# Reading a minibinder interface on a DUF3783 protein

A lone tryptophan sits in a loop of the DUF3783 domain-containing protein from Clostridiaceae, just ahead of a long helical stretch rich in glutamate and arginine. This protein was the target for variants of a 94-residue minibinder.

Target sequence: MREGRVLLVHGLSELERNELLGAGFSLDIIDDSNAGGTLEDILEGRSISYEGKPHQDVKIIIFYGYETNDELKEAVVKIRKNHVFGAIMAVVTENSYRWKFSYLLEHLMEEREENRKIEQERRAREESARQ

Starting binder: MKTKKEQLEELREKFKKHGKDFIIIIEVDDDGEIYFFVHLVNDPADPQIDELEYDDDDENLTEEEKKKRIERRLQKVYDRLILRLERMLKKIEQ

Computed backbone of the complex, before any changes:
């Protein structure tokens, strides 16, 4: 079991990774050498190579070990304002801890699409209320 | 007409009929940016944190105009949260 706070990051540039390191964050980098594993495998340092379809070019930051809402909020705000723009941000849960990274990525992309549909519906309802 | 609070209370009762509950976190920072988060209590499948899209409003707002903008943005957040909860409930009812 991994100890302490760490960000699992995928799809970030070297500059973005260096900015996070300079801000004091600990990083586990997800790339093809370890993306064949579960989040547990990656957090435990096991390198299971990914051999499937290329993952989409998307920025992902997954928070592990941020145990209070205040700690999580502080980190999210700091990163979004100062270091990395446009990333999907998620937390490691008891369930996602056991998911393969590729499955989690697909899940997050589906959630992003659902969120776009929710915002479209919200705007449509707001438009109708004005008429 | 139902307030946002009343709508959320109705949704919570429906979730409770299925043995579920949810937590909503809304934070307004010093710049008026709003960060929000909803997840089902003890639900392992809710990993994503949300926020509103960036606004390109004027930089020269009075303090009163800034407060009104925050109020408008909070209403948008509640609308987003209510819609998300409605979709979650439909999935639970399947």

Every structure here was predicted, and every effect reflects a computed assessment of the interface rather than a measurement. Each variant was built on the best design so far, called the template, and compared with it. Substitutions always refer to the binder.

## The binder's second helix

The first variant combined D29E, in the binder's first strand, with R84E and E86D in its second helix. The predicted effect was negative. Two substitutions only altered the length of an acidic side chain, while R84E reversed a charge. Neither this variant nor the starting design could be placed reliably on the target, so no contacts explained the result, and the starting design remained the template.

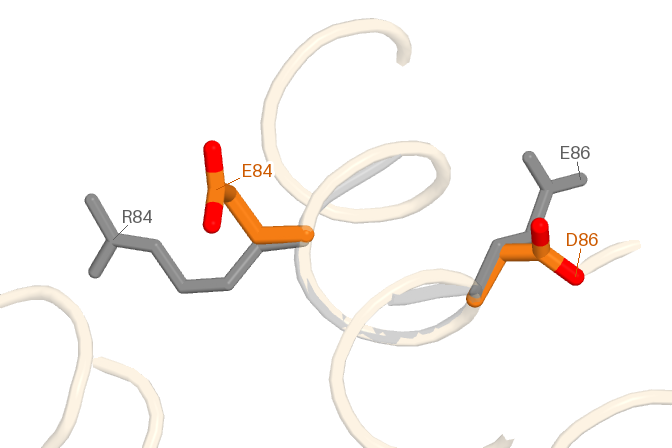
R84E and E86D, with the old binder laid onto the new pose, old side chains in gray and new ones in orange; target residues, blue in other close-ups, are too distant to appear. These views use one predicted model apiece and draw its polar contacts as dashes; the text counts only contacts that most of the models share.

Combining D29E with the loop substitution D50E and the helix substitution L83G made the modelled interface deteriorate, and the set was dropped. Glycine tends to destabilize helices and offers no side chain for packing, which may have mattered, but the binder's placement was again too uncertain to say.

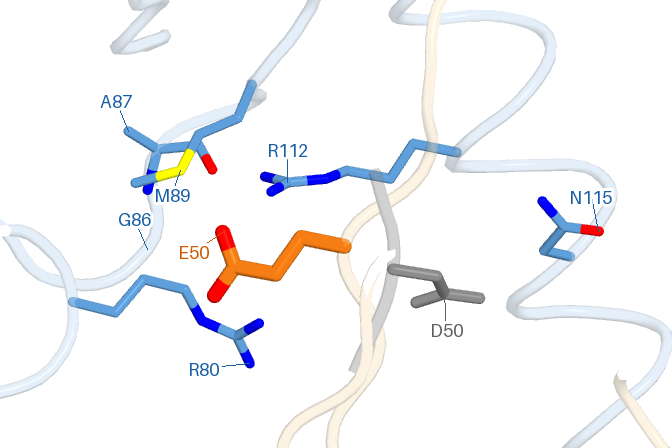
D50E, with target residues including R80, M89, R112 and N115.

R87M, alone, was predicted to be deleterious and was not kept. It replaced a positive charge on the second helix with a flexible hydrophobic side chain. Without a dependable model of the complex, the cause remained open.

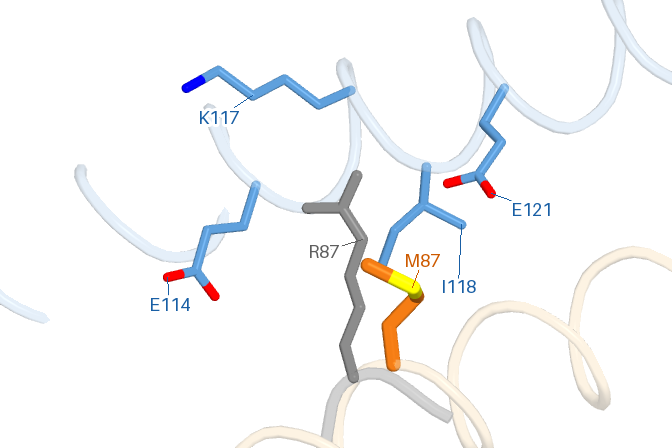
R87M beside target residues E114, K117, I118 and E121.

With R84K, the modelled interface improved greatly, and this variant became the template. Where the arginine version had no trustworthy placement, binder K84 formed a salt bridge with target E111, hydrogen-bonded to target N115 and rested against target I118. These residues lie on successive turns of one helix face. Lysine plausibly suited them by offering a compact charged tip to the polar pair and a hydrocarbon stem to the isoleucine.

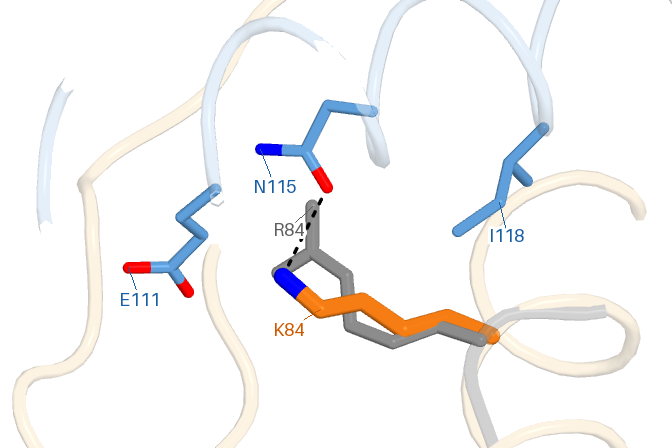
R84K with target residues E111, N115 and I118.

## The binder's central loop and its neighbours

Next came D46P in the loop and R80F in the second helix. Together they were predicted to strengthen binding, and both were carried forward. Binder D46 had hydrogen-bonded to target S96, whereas proline nestled against the target's S96, L104 and lone tryptophan, W99. At binder position 80, phenylalanine gave up a salt bridge with target E119 and lay across target N115, I118 and E119.

Nearby, binder A45 gained contact with target W99 and H107, although binder E86 lost its salt bridge to target R125. Both substitutions traded polar bonds for packing, and proline may also have stiffened the loop, but their contributions could not be separated.

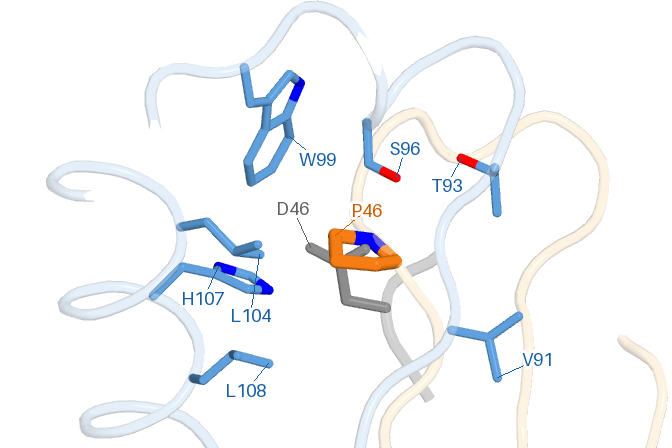
D46P among target residues including S96, W99, L104 and H107.

The modelled interaction got weaker with I49L, K84H and R87D, so the template stood. Binder I49 had reached into a hydrophobic patch formed by target F63, L72, V76, M89 and V91, and had paired its backbone with that of M89. Leucine merely grazed target R80. Histidine at binder position 84 lost the bonds to target E111 and N115. Aspartate at 87 gave up salt bridges with target E114 and E121 and put a negative charge near E114. Any of these changes could have contributed.

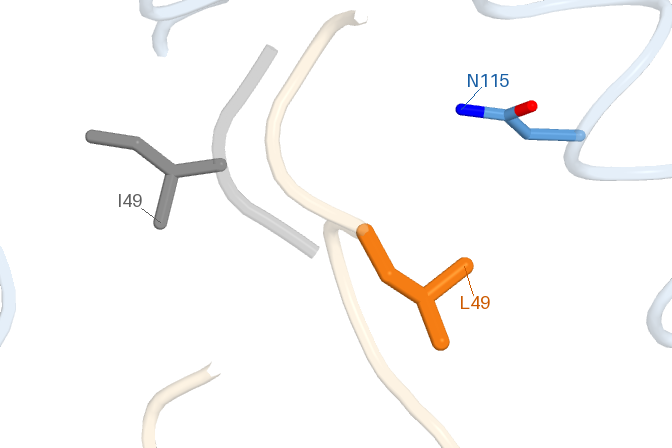
I49L, with the old binder laid onto the new pose and target N115 drawn.

The loop substitutions N42H, P44E and I49M were predicted to be neutral as a group and were not adopted. Binder position 42 had hardly any contact to lose, and glutamate at 44 touched target N95 as proline had. Methionine at 49 lost contact with target F63, L72 and V91 but kept V76 and M89, including the backbone pairing. Its flexible, nonpolar chain may have been an adequate stand-in.

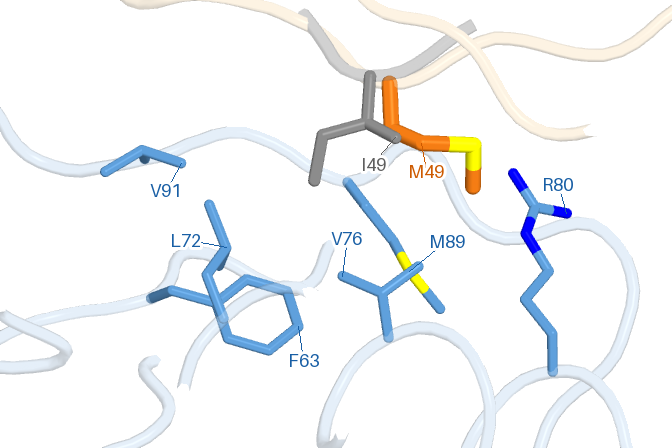
I49M with target residues F63, L72, V76, R80, M89 and V91.

Q48R left the modelled interface about as good as before, and the template kept its glutamine. That loop residue had hydrogen-bonded to target E111 and to the backbone of target L108. Arginine replaced those bonds with a salt bridge to E111 and shifted some packing from target I88 to R112, apparently an even trade.

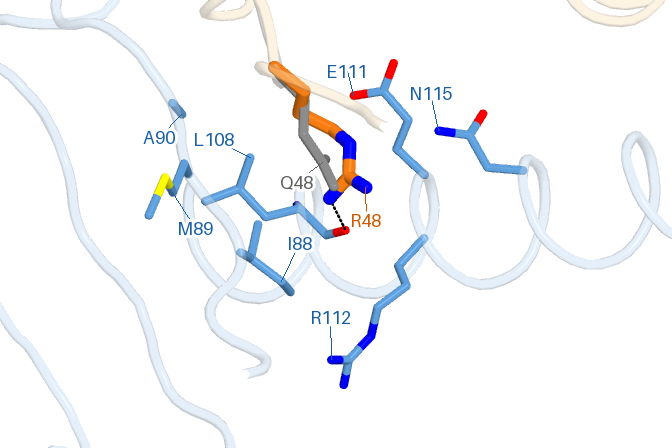
Q48R near target residues including I88, L108, E111 and R112.

For D50Y, the predicted effect was positive, and the substitution joined the template. Aspartate had hydrogen-bonded to target N115, while tyrosine leaned against the same residue. Elsewhere, binder Y35 gained packing and a hydrogen bond to the backbone at target K73, binder D29 switched its salt bridge from target K81 to R80, and binder D31 let go of target K81. The benefit may have come from the ring's broader surface, from these more distant adjustments, or from both.

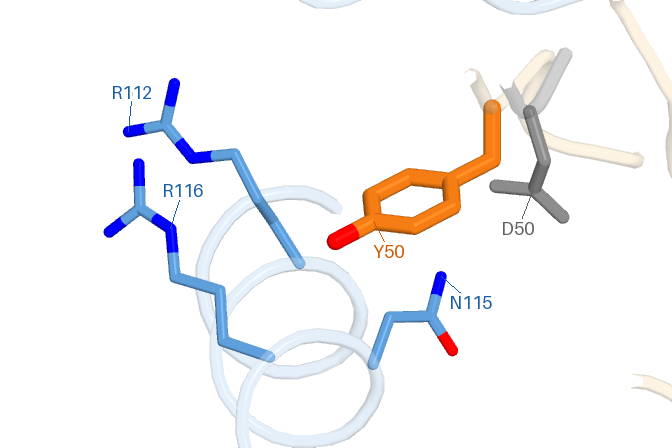
D50Y beside target residues R112, N115 and R116.

Pairing I49V with K84V made the modelled interface deteriorate sharply, and neither was kept. The shorter side chain at binder position 49 preserved the backbone pairing with target M89, but touched target V76 in place of F63 and L72. Valine at 84 still met target I118 but could not bond to E111 or N115. The size of the loss may reflect disturbing the loop and the helix at once.

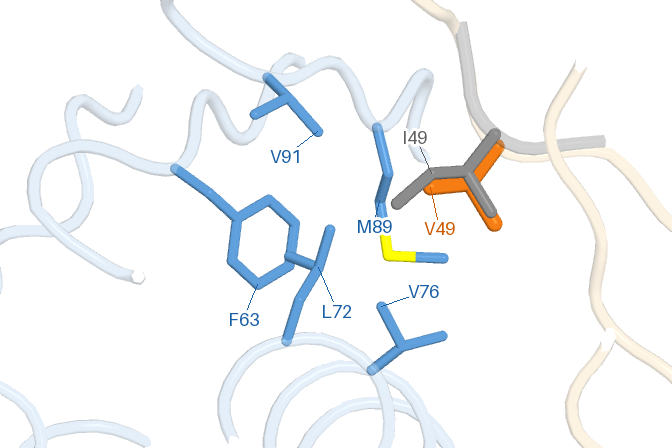
I49V, from the variant with K84V, among target residues F63, L72, V76, M89 and V91.

I49V with L83E was predicted to weaken binding greatly, leaving the template unchanged. Valine behaved as before. On the second helix, binder L83 had lain against target I118, E121, R122 and R125. Glutamate kept the I118 contact and formed a salt bridge with R125, but lost the other packing and sat near the like charge of E121. Long charged side chains have hydrocarbon stems, which may explain why leucine fitted here, although the effect of L83E was not isolated.

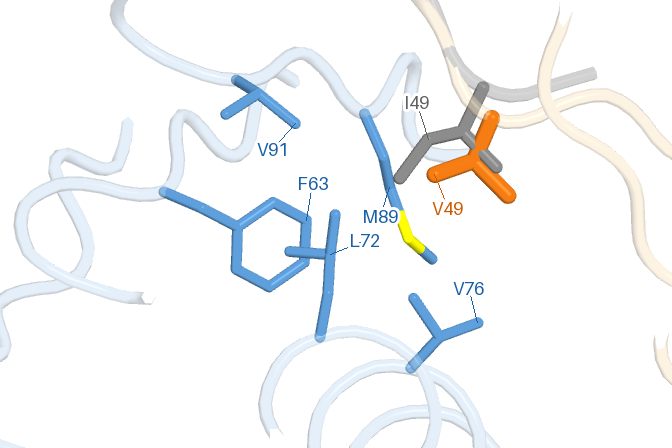
I49V, from the variant with L83E, among target residues F63, L72, V76, M89 and V91.

## The strands and the charged helix face

D79E, in the second helix, was predicted to be neutral and was not retained. Aspartate already touched target R122. The longer glutamate added a salt bridge to it but also approached target E126, so attraction and repulsion may have cancelled.

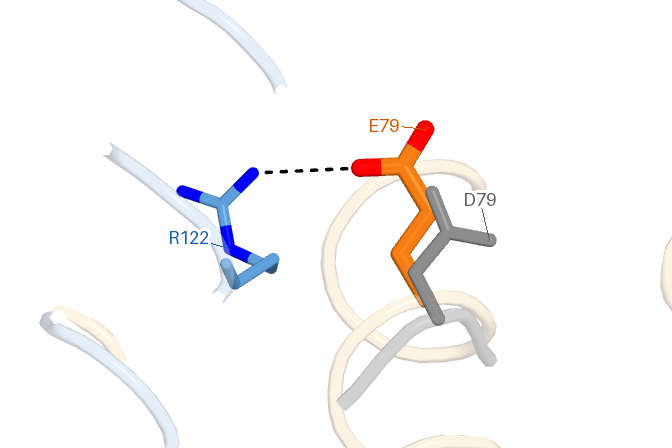
D79E beside target residue R122.

The following variant put I25W and V28E in the first strand and A45H in the loop. The modelled interaction got stronger, and all three entered the template. Binder I25 had touched only target N69, whereas tryptophan extended along that helix to L72 and K73. Binder position 28 kept its backbone hydrogen bond to target K73, and histidine at 45 met target W99 and H107 as alanine had.

Binder K76 also gained a salt bridge with target E126, while binder D29 lost its bridge to target R80. Fuller coverage by the larger rings is a reasonable explanation, but no single substitution can take the credit.

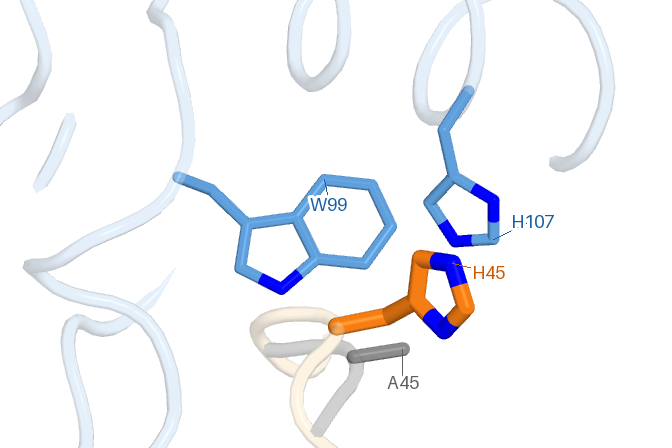
A45H with target residues W99 and H107.

F37Y in the second strand and D55L in the loop had essentially no predicted effect and were left behind. Either ring at binder position 37 only brushed target L72 and V91. Leucine at 55 removed a salt bridge with target R123 and made no lasting contact of its own, suggesting that this bridge contributed little.

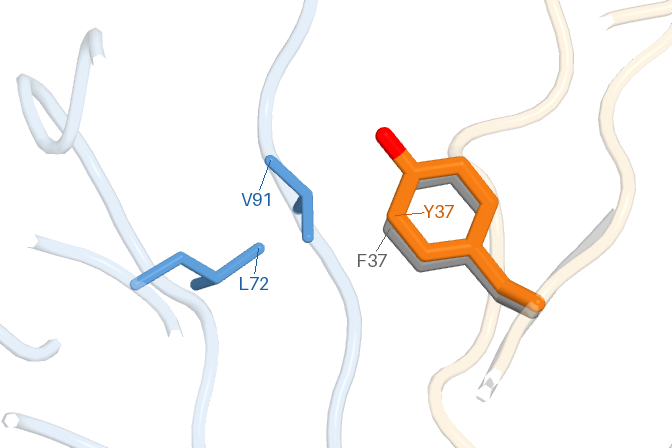
F37Y near target residues L72 and V91.

Together, L52R, K84H and R87I were predicted to be deleterious, and the template stayed as it was. Arginine at binder loop position 52 turned packing against target E119 into a salt bridge, but brought its charge close to target R122 and R123. Histidine at 84 again lost the bonds to target E111 and N115, and isoleucine at 87 lost the bridge to target E121. Both still touched target I118, so that packing was apparently not enough to offset the other changes.

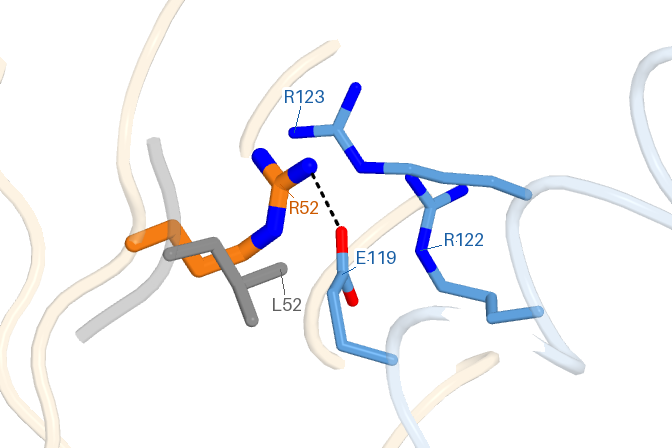
L52R with target residues E119, R122 and R123.

With D29W and K84R, the predicted effect was negative, and neither was carried forward. Binder D29 had only skimmed the target, while tryptophan settled against target K73 and V77. Arginine at 84 preserved the salt bridge to target E111, the hydrogen bond to N115 and the contact with I118. The contacts therefore did not explain the decline. The earlier R84K result cast suspicion on arginine, but a cost from tryptophan could not be excluded.

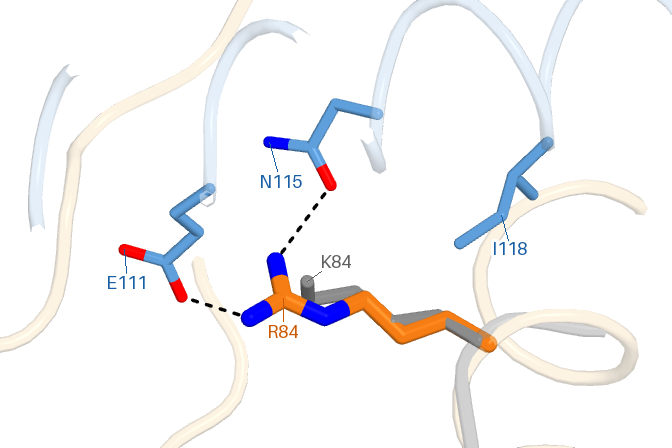
K84R with target residues E111, N115 and I118.

## The whole interface

The best design carried I25W, V28E, A45H, D46P, D50Y, R80F and R84K. Its modelled interface was greatly improved over the start and was predicted with confidence.

Final binder: MKTKKEQLEELREKFKKHGKDFIIWIEEDDDGEIYFFVHLVNDPHPPQIYELEYDDDDENLTEEEKKKRIERRLQKVYDFLILKLERMLKKIEQ

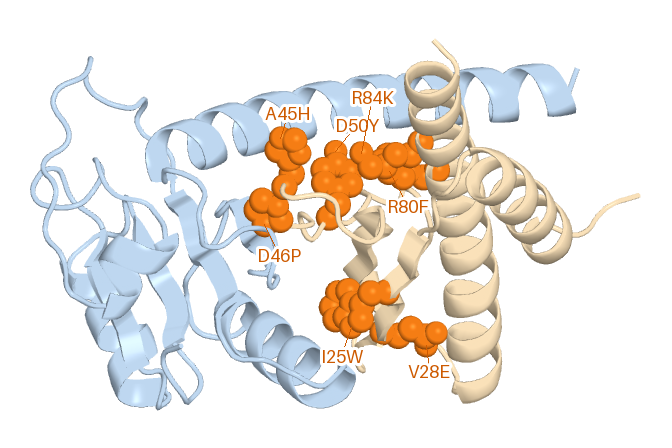
The final complex, with the target in pale blue, the binder in pale orange and side chains that differ from the start as orange spheres.

Along the target's charged helix, the predictions most clearly favored lysine at binder position 84, facing target E111, N115 and I118. Around it, the favored design surrounded target I118 with binder F80, L83 and R87, combining hydrophobic packing with a positive charge for target E121. The evidence for those three came mainly from combined substitutions.

In the binder's loop, the predictions favored isoleucine at 49 for the patch around target F63, L72 and M89, with methionine apparently tolerated. The backbones of binder P47 and I49 paired with target V91 and M89. Tyrosine was preferred to aspartate at binder position 50, beside target N115. As parts of larger sets, binder P46 and H45 suited the surface around target W99, and binder W25 suited target N69, L72 and K73.

The predictions disfavored variants that replaced binder K84, even with arginine, put valine or leucine at 49, put glycine or glutamate at 83, or removed the positive charge at 87. New salt bridges brought no evident benefit when they also placed like charges together. Overall, the models favored broad packing against this target, with charges positioned to reach a partner while staying clear of a repelling neighbour.